Interviewer: Which surface does this nanobody cover?

Designer: It lies across strands, helices and loops of an Enterococcus PemK/MazF family toxin. The structures and outcomes here are computational predictions, not measurements, so experiments might show different effects on binding.

Interviewer: The target sequence is: MMMNKNDIFIGYLPFSNQLNTGKIRPVLLIAKENELVHVFKITSQYESKSKHIKKQYYQIQNWEEAGLKKKSWIDIGAAKTIDLNQLKIKKIGQLSINDQEHLALFIKAFYGAK

The starting nanobody, numbered sequentially along its chain, is: QVQLVESGGGLVRTGGSLRLSCAASGSTISLDNLKWYRQAPGLQREWIATILPAELRYYASSVEGRFTGSRENEETVYLYLNNLEPEDTAVYYCEVPDDDGENSYWGQGTQVTVSS

How does T50D/P53Y fare in the binder's CDR2?

Designer: Thr50 rests on target Tyr111, and Pro53 on target His38 and Ala79. The pair scores below the parent, meaning the best design so far. No reliable pose emerges, though a partly buried charge or a bulky ring could be responsible.

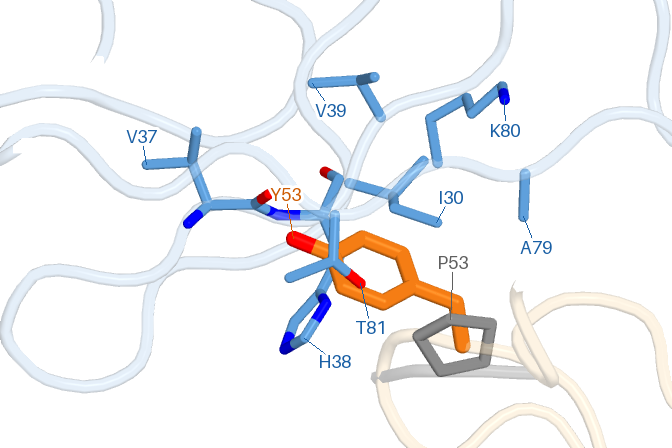
P53Y is overlaid on the parent's pose near target His38 and Ala79, with the old side chain gray, the new orange and target residues blue. Throughout, dashed lines are the polar contacts of just the one model drawn; the text follows the consensus of the predictions, so the two can differ.

Interviewer: What about D32S/E102N?

Designer: Asp32 in CDR1 touches target Ala79 and Lys80 and hydrogen-bonds to Thr81, while Glu102 in CDR3 bonds to target Ser50. This variant underperforms in silico. Its placement is uncertain, and neither mutation can be blamed alone.

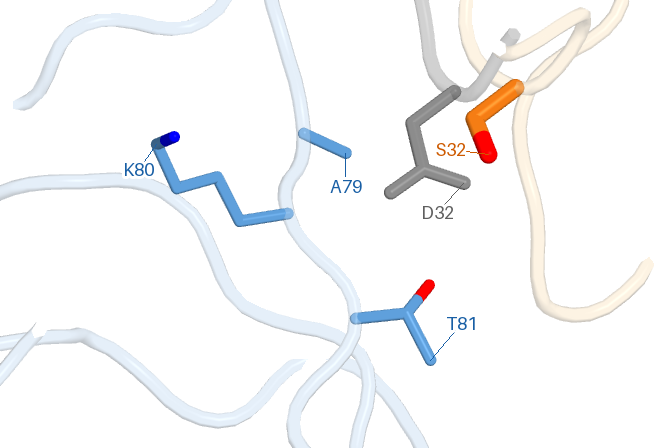
D32S is shown with target Ala79, Lys80 and Thr81.

Interviewer: And Y58W?

Designer: Tyr58 in CDR2 lies against target Ile107 and Tyr111. Tryptophan scores below it, with no dependable pose. Perhaps the larger ring fits that helix poorly.

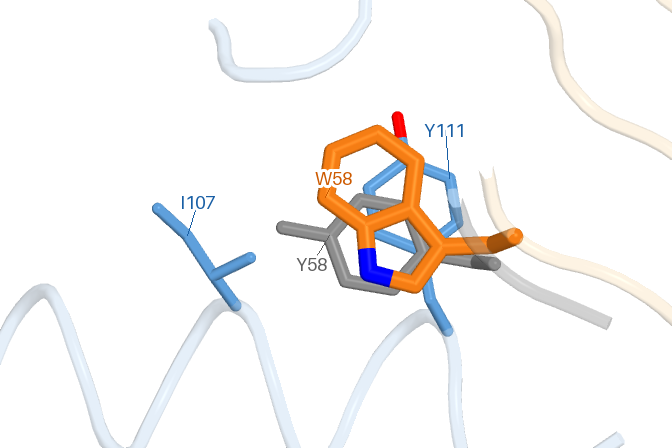
Y58W appears beside target Ile107 and Tyr111.

Interviewer: What happens with T50I/E102G?

Designer: These replace residues touching target Tyr111 and Ser50, respectively, and the result scores below the parent. The new contacts are unresolved, but isoleucine lacks threonine's hydroxyl and glycine may loosen CDR3.

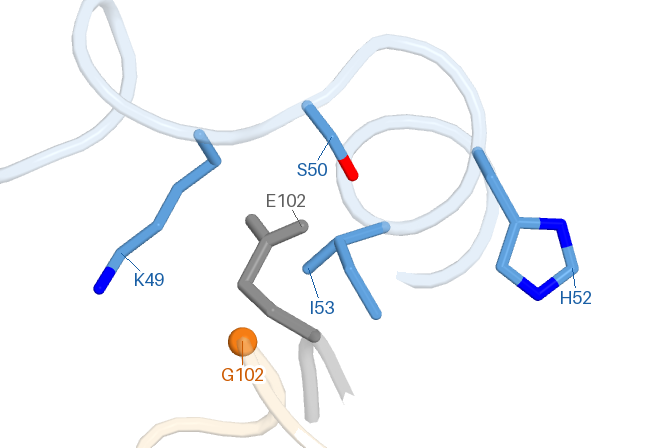
E102G is drawn near target Ser50, His52 and Ile53.

Interviewer: How about P53L?

Designer: Proline's compact ring meets target His38 and Ala79. Leucine underperforms in silico and leaves the pose uncertain. CDR2 may depend on proline's restricted backbone.

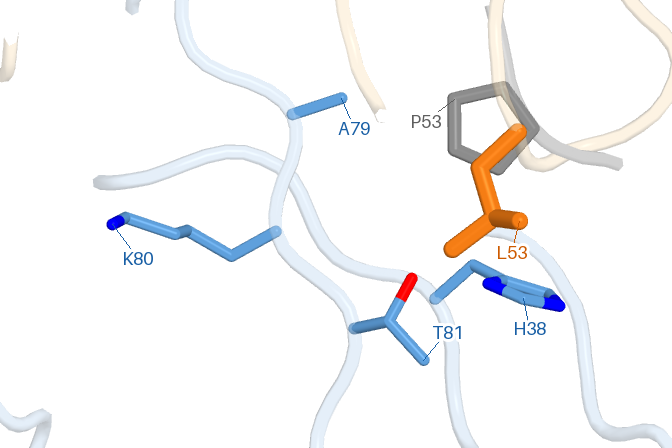
P53L is overlaid on the parent's pose beside target His38 and Ala79.

Interviewer: What does E102R do?

Designer: It reverses the charge of the residue bonded to target Ser50, and scores below the parent. Repulsion from nearby target Lys49 is plausible, though no trustworthy pose supports it.

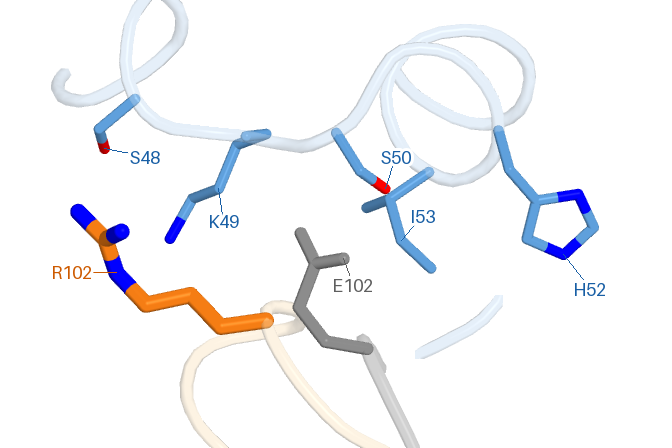
E102R is shown near target Lys49 and Ser50.

Interviewer: And N33Y/D100L?

Designer: Asn33 in CDR1 hydrogen-bonds to the backbone of target Ala78 and Ala79, while Asp100 in CDR3 only grazes target Lys49 and Ile53. In silico, the combination underperforms. With no clear pose, crowding by tyrosine and exposure of leucine both remain possible.

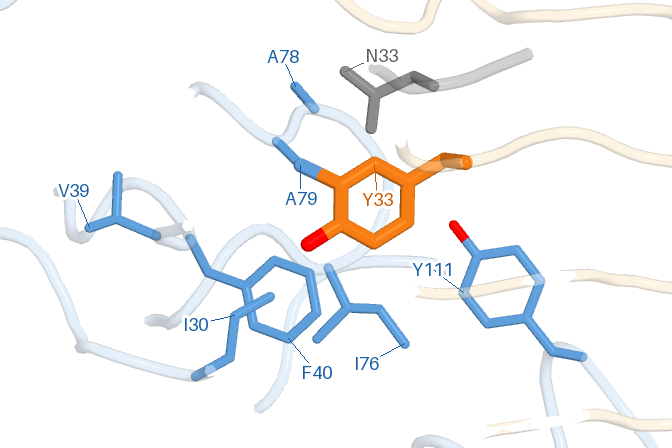
N33Y appears among target Phe40, Ala78, Ala79 and Tyr111.

Interviewer: What about A54Y?

Designer: Ala54 in CDR2 sits against target Ile30. The tyrosine variant scores below the parent and cannot be placed reliably. There may be little room beside that strand.

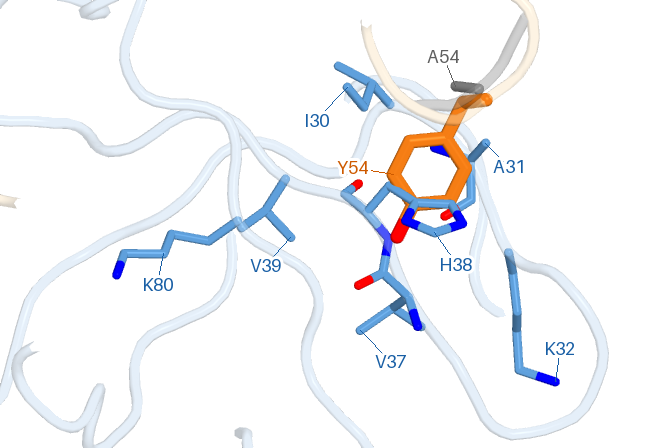
A54Y is overlaid on the parent's pose near target Ile30, Ala31 and His38.

Interviewer: How does N33F/L52A do?

Designer: Asn33 bonds to the target's alanine pair, and Leu52 in CDR2 contacts target Phe40 and Tyr111. This trial underperforms in silico, without a settled pose. Phenylalanine might be too large, or alanine might leave a cavity.

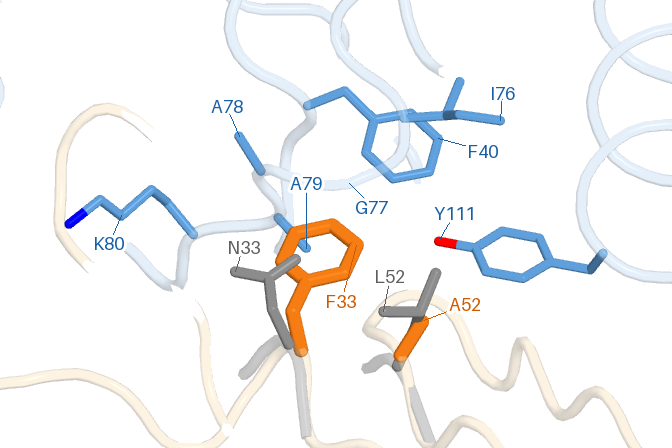
N33F/L52A is overlaid on the parent's pose near target Phe40, Ala78, Ala79 and Tyr111.

Interviewer: And P53M/Y105F?

Designer: Pro53 touches target His38 and Ala79, and Tyr105 in CDR3 hydrogen-bonds to target Asn17. Together the mutations score below the parent. The geometry is unclear, but losing either proline's rigidity or tyrosine's hydroxyl could matter.

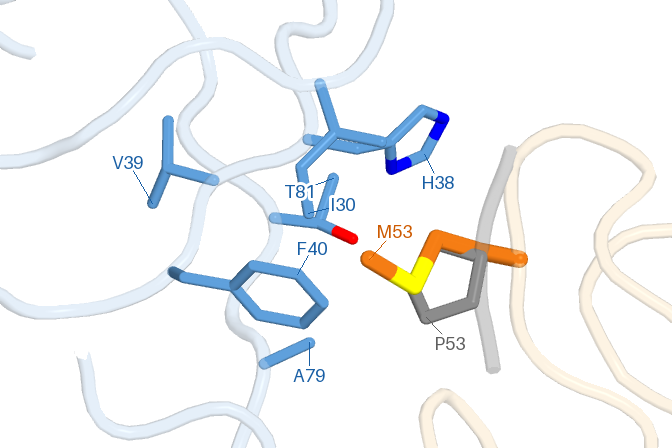
P53M is drawn with target Ile30, His38 and Ala79.

Interviewer: What comes of T50Y?

Designer: Thr50 lies against target Tyr111. Tyrosine there underperforms in silico and gives no convincing pose. Since variants carrying aspartate and isoleucine also lose ground, a small, neutral, polar residue may fit best.

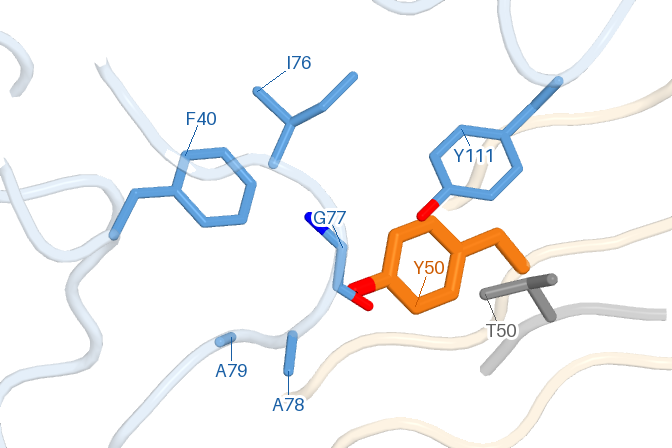
T50Y appears near target Phe40 and Tyr111.

Interviewer: What about I29S/N33I?

Designer: Ile29 in CDR1 only brushes target Asn17, while Asn33 bonds to the backbone of target Ala78 and Ala79. This pair scores above the parent and replaces it.

The pose shifts. Ser29 just grazes target Ser16, but Ile33 nestles against target Gly77, Ala78, Ala79 and Tyr111. Binder Lys35, Pro53 and Tyr58 gain contacts with target Tyr111, Ile30 and Lys108, respectively, while Leu52 leaves target Phe40 and Pro53 leaves target Ala79. Isoleucine plausibly suits this largely nonpolar patch without the bulk of an aromatic ring, although neither mutation is tested alone.

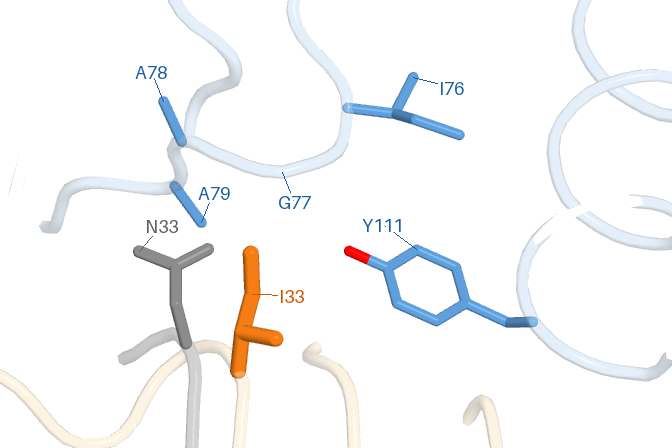
N33I is shown with target Gly77, Ala78, Ala79 and Tyr111.

Interviewer: How does G101F fare on that parent?

Designer: Gly101 in CDR3 hydrogen-bonds through its backbone to target His52. Phenylalanine scores below it, and the pose is uncertain. The loop may need a conformation that glycine adopts more easily.

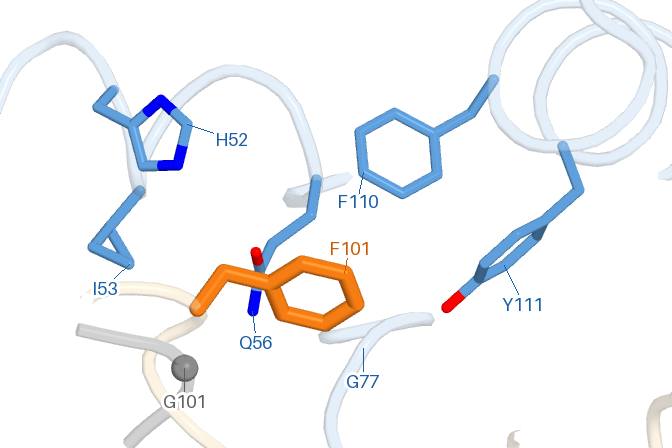
G101F is drawn near target His52, Ile53 and Gln56.

Interviewer: And D32A?

Designer: Asp32 now hydrogen-bonds to target His38 and Thr81 and touches Ala79. Alanine outperforms it in silico and is carried forward. It keeps only the Ala79 contact, while the binder's framework Trp47 gains one with target Ala113.

Perhaps those hydrogen bonds do not repay the cost of stripping water from a carboxylate. The earlier serine variant also removes that charge, but it has another parent and a second mutation, so the comparison is indirect.

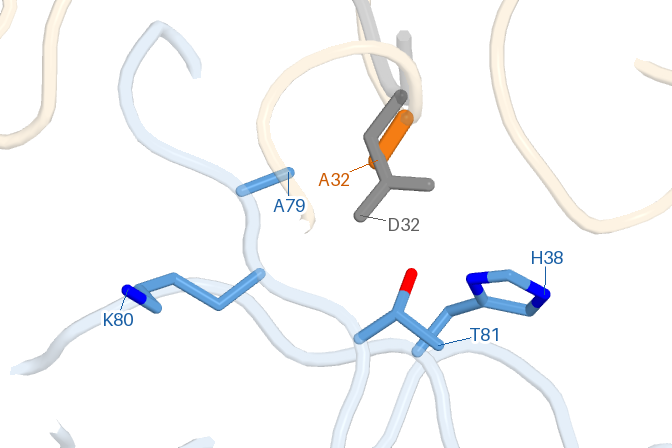
D32A appears beside target His38, Ala79 and Thr81.

Interviewer: What happens with T50D/Y58W?

Designer: Both original residues touch target Tyr111, and Tyr58 also meets target Lys108 and Gly112. The variant scores far below the parent, with no credible pose. Disturbing two neighbors of the same target ring may be especially costly.

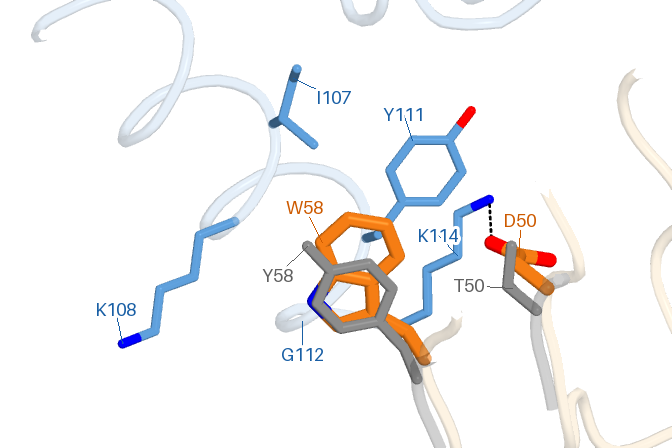
T50D/Y58W is shown with target Lys108, Tyr111 and Gly112.

Interviewer: How about S29V/Y58G?

Designer: Ser29 has no steady partner, whereas Tyr58 covers target Lys108, Tyr111 and Gly112. This pair underperforms in silico.

The binder shifts, and Gly58 barely reaches target Gly112. The Val29 backbone bonds to target Thr81, and binder Ser30 picks up target His38 and Ala79. However, Ile33 loses target Gly77 and Ala79, and Trp47 loses target Ala113. The gains probably cannot offset the lost packing.

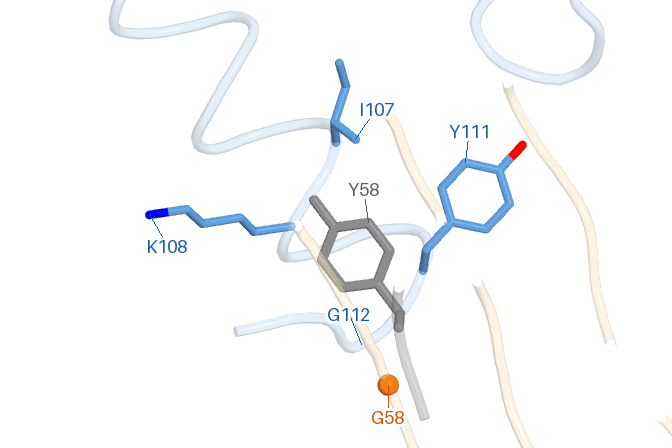
Y58G is drawn beside target Lys108, Tyr111 and Gly112.

Interviewer: And A54G?

Designer: In this parent, Ala54 only skims target Ile30 and Ala31. Glycine scores far above it and is kept.

Gly54 itself merely brushes target Ala31. Elsewhere, the binder's framework Glu74 gains a hydrogen bond to target His38, the backbone of binder Asp100 gains one to target Gln56, and Ile33 loses target Gly77. The local contacts do not explain so large a gain. Removing the methyl group may let the binder settle differently, which would also fit tyrosine's poorer showing here.

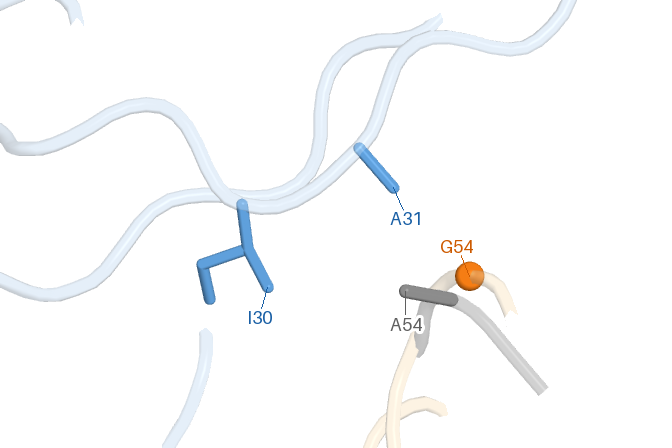
A54G appears next to target Ile30 and Ala31.

Interviewer: Which design comes out best overall?

Designer: The one carrying I29S/D32A/N33I/A54G, which scores far above the start and has a confidently predicted interface. Its sequence is: QVQLVESGGGLVRTGGSLRLSCAASGSTSSLAILKWYRQAPGLQREWIATILPGELRYYASSVEGRFTGSRENEETVYLYLNNLEPEDTAVYYCEVPDDDGENSYWGQGTQVTVSS

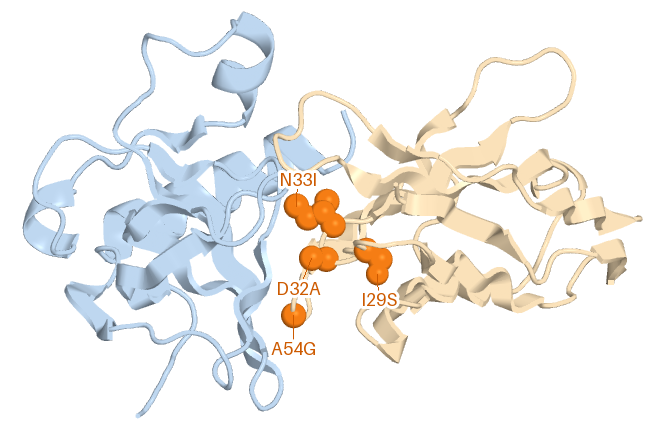
The final complex shows the target in pale blue and the binder in pale orange, with side chains that differ from the start as orange spheres.

Interviewer: What does this target want from a binder?

Designer: The predictions favor surrounding target Tyr111 with binder Ile33, Lys35, Thr50, Leu52 and Tyr58. That suggests medium aliphatic side chains at 33 and 52, a small hydroxyl-bearing residue at 50 to bond with the target backbone, and tyrosine at 58 along the helix. Binder Trp47 extends the patch over target Gly112 and Ala113.

Along the target's strands, they favor compact binder residues: alanine at 32, proline at 53 and glycine at 54, with Glu74 reaching target His38. In CDR3, Asp99 bonds to target Ser16 and forms a salt bridge with target Lys80, though no trial tests it.

The predictions argue against larger side chains at binder positions 50, 53, 54 and 101, tryptophan at 58 and arginine at 102. Aromatics at 33, aspartate at 50 and glycine at 58 also look unfavorable, but that evidence comes only from paired mutations.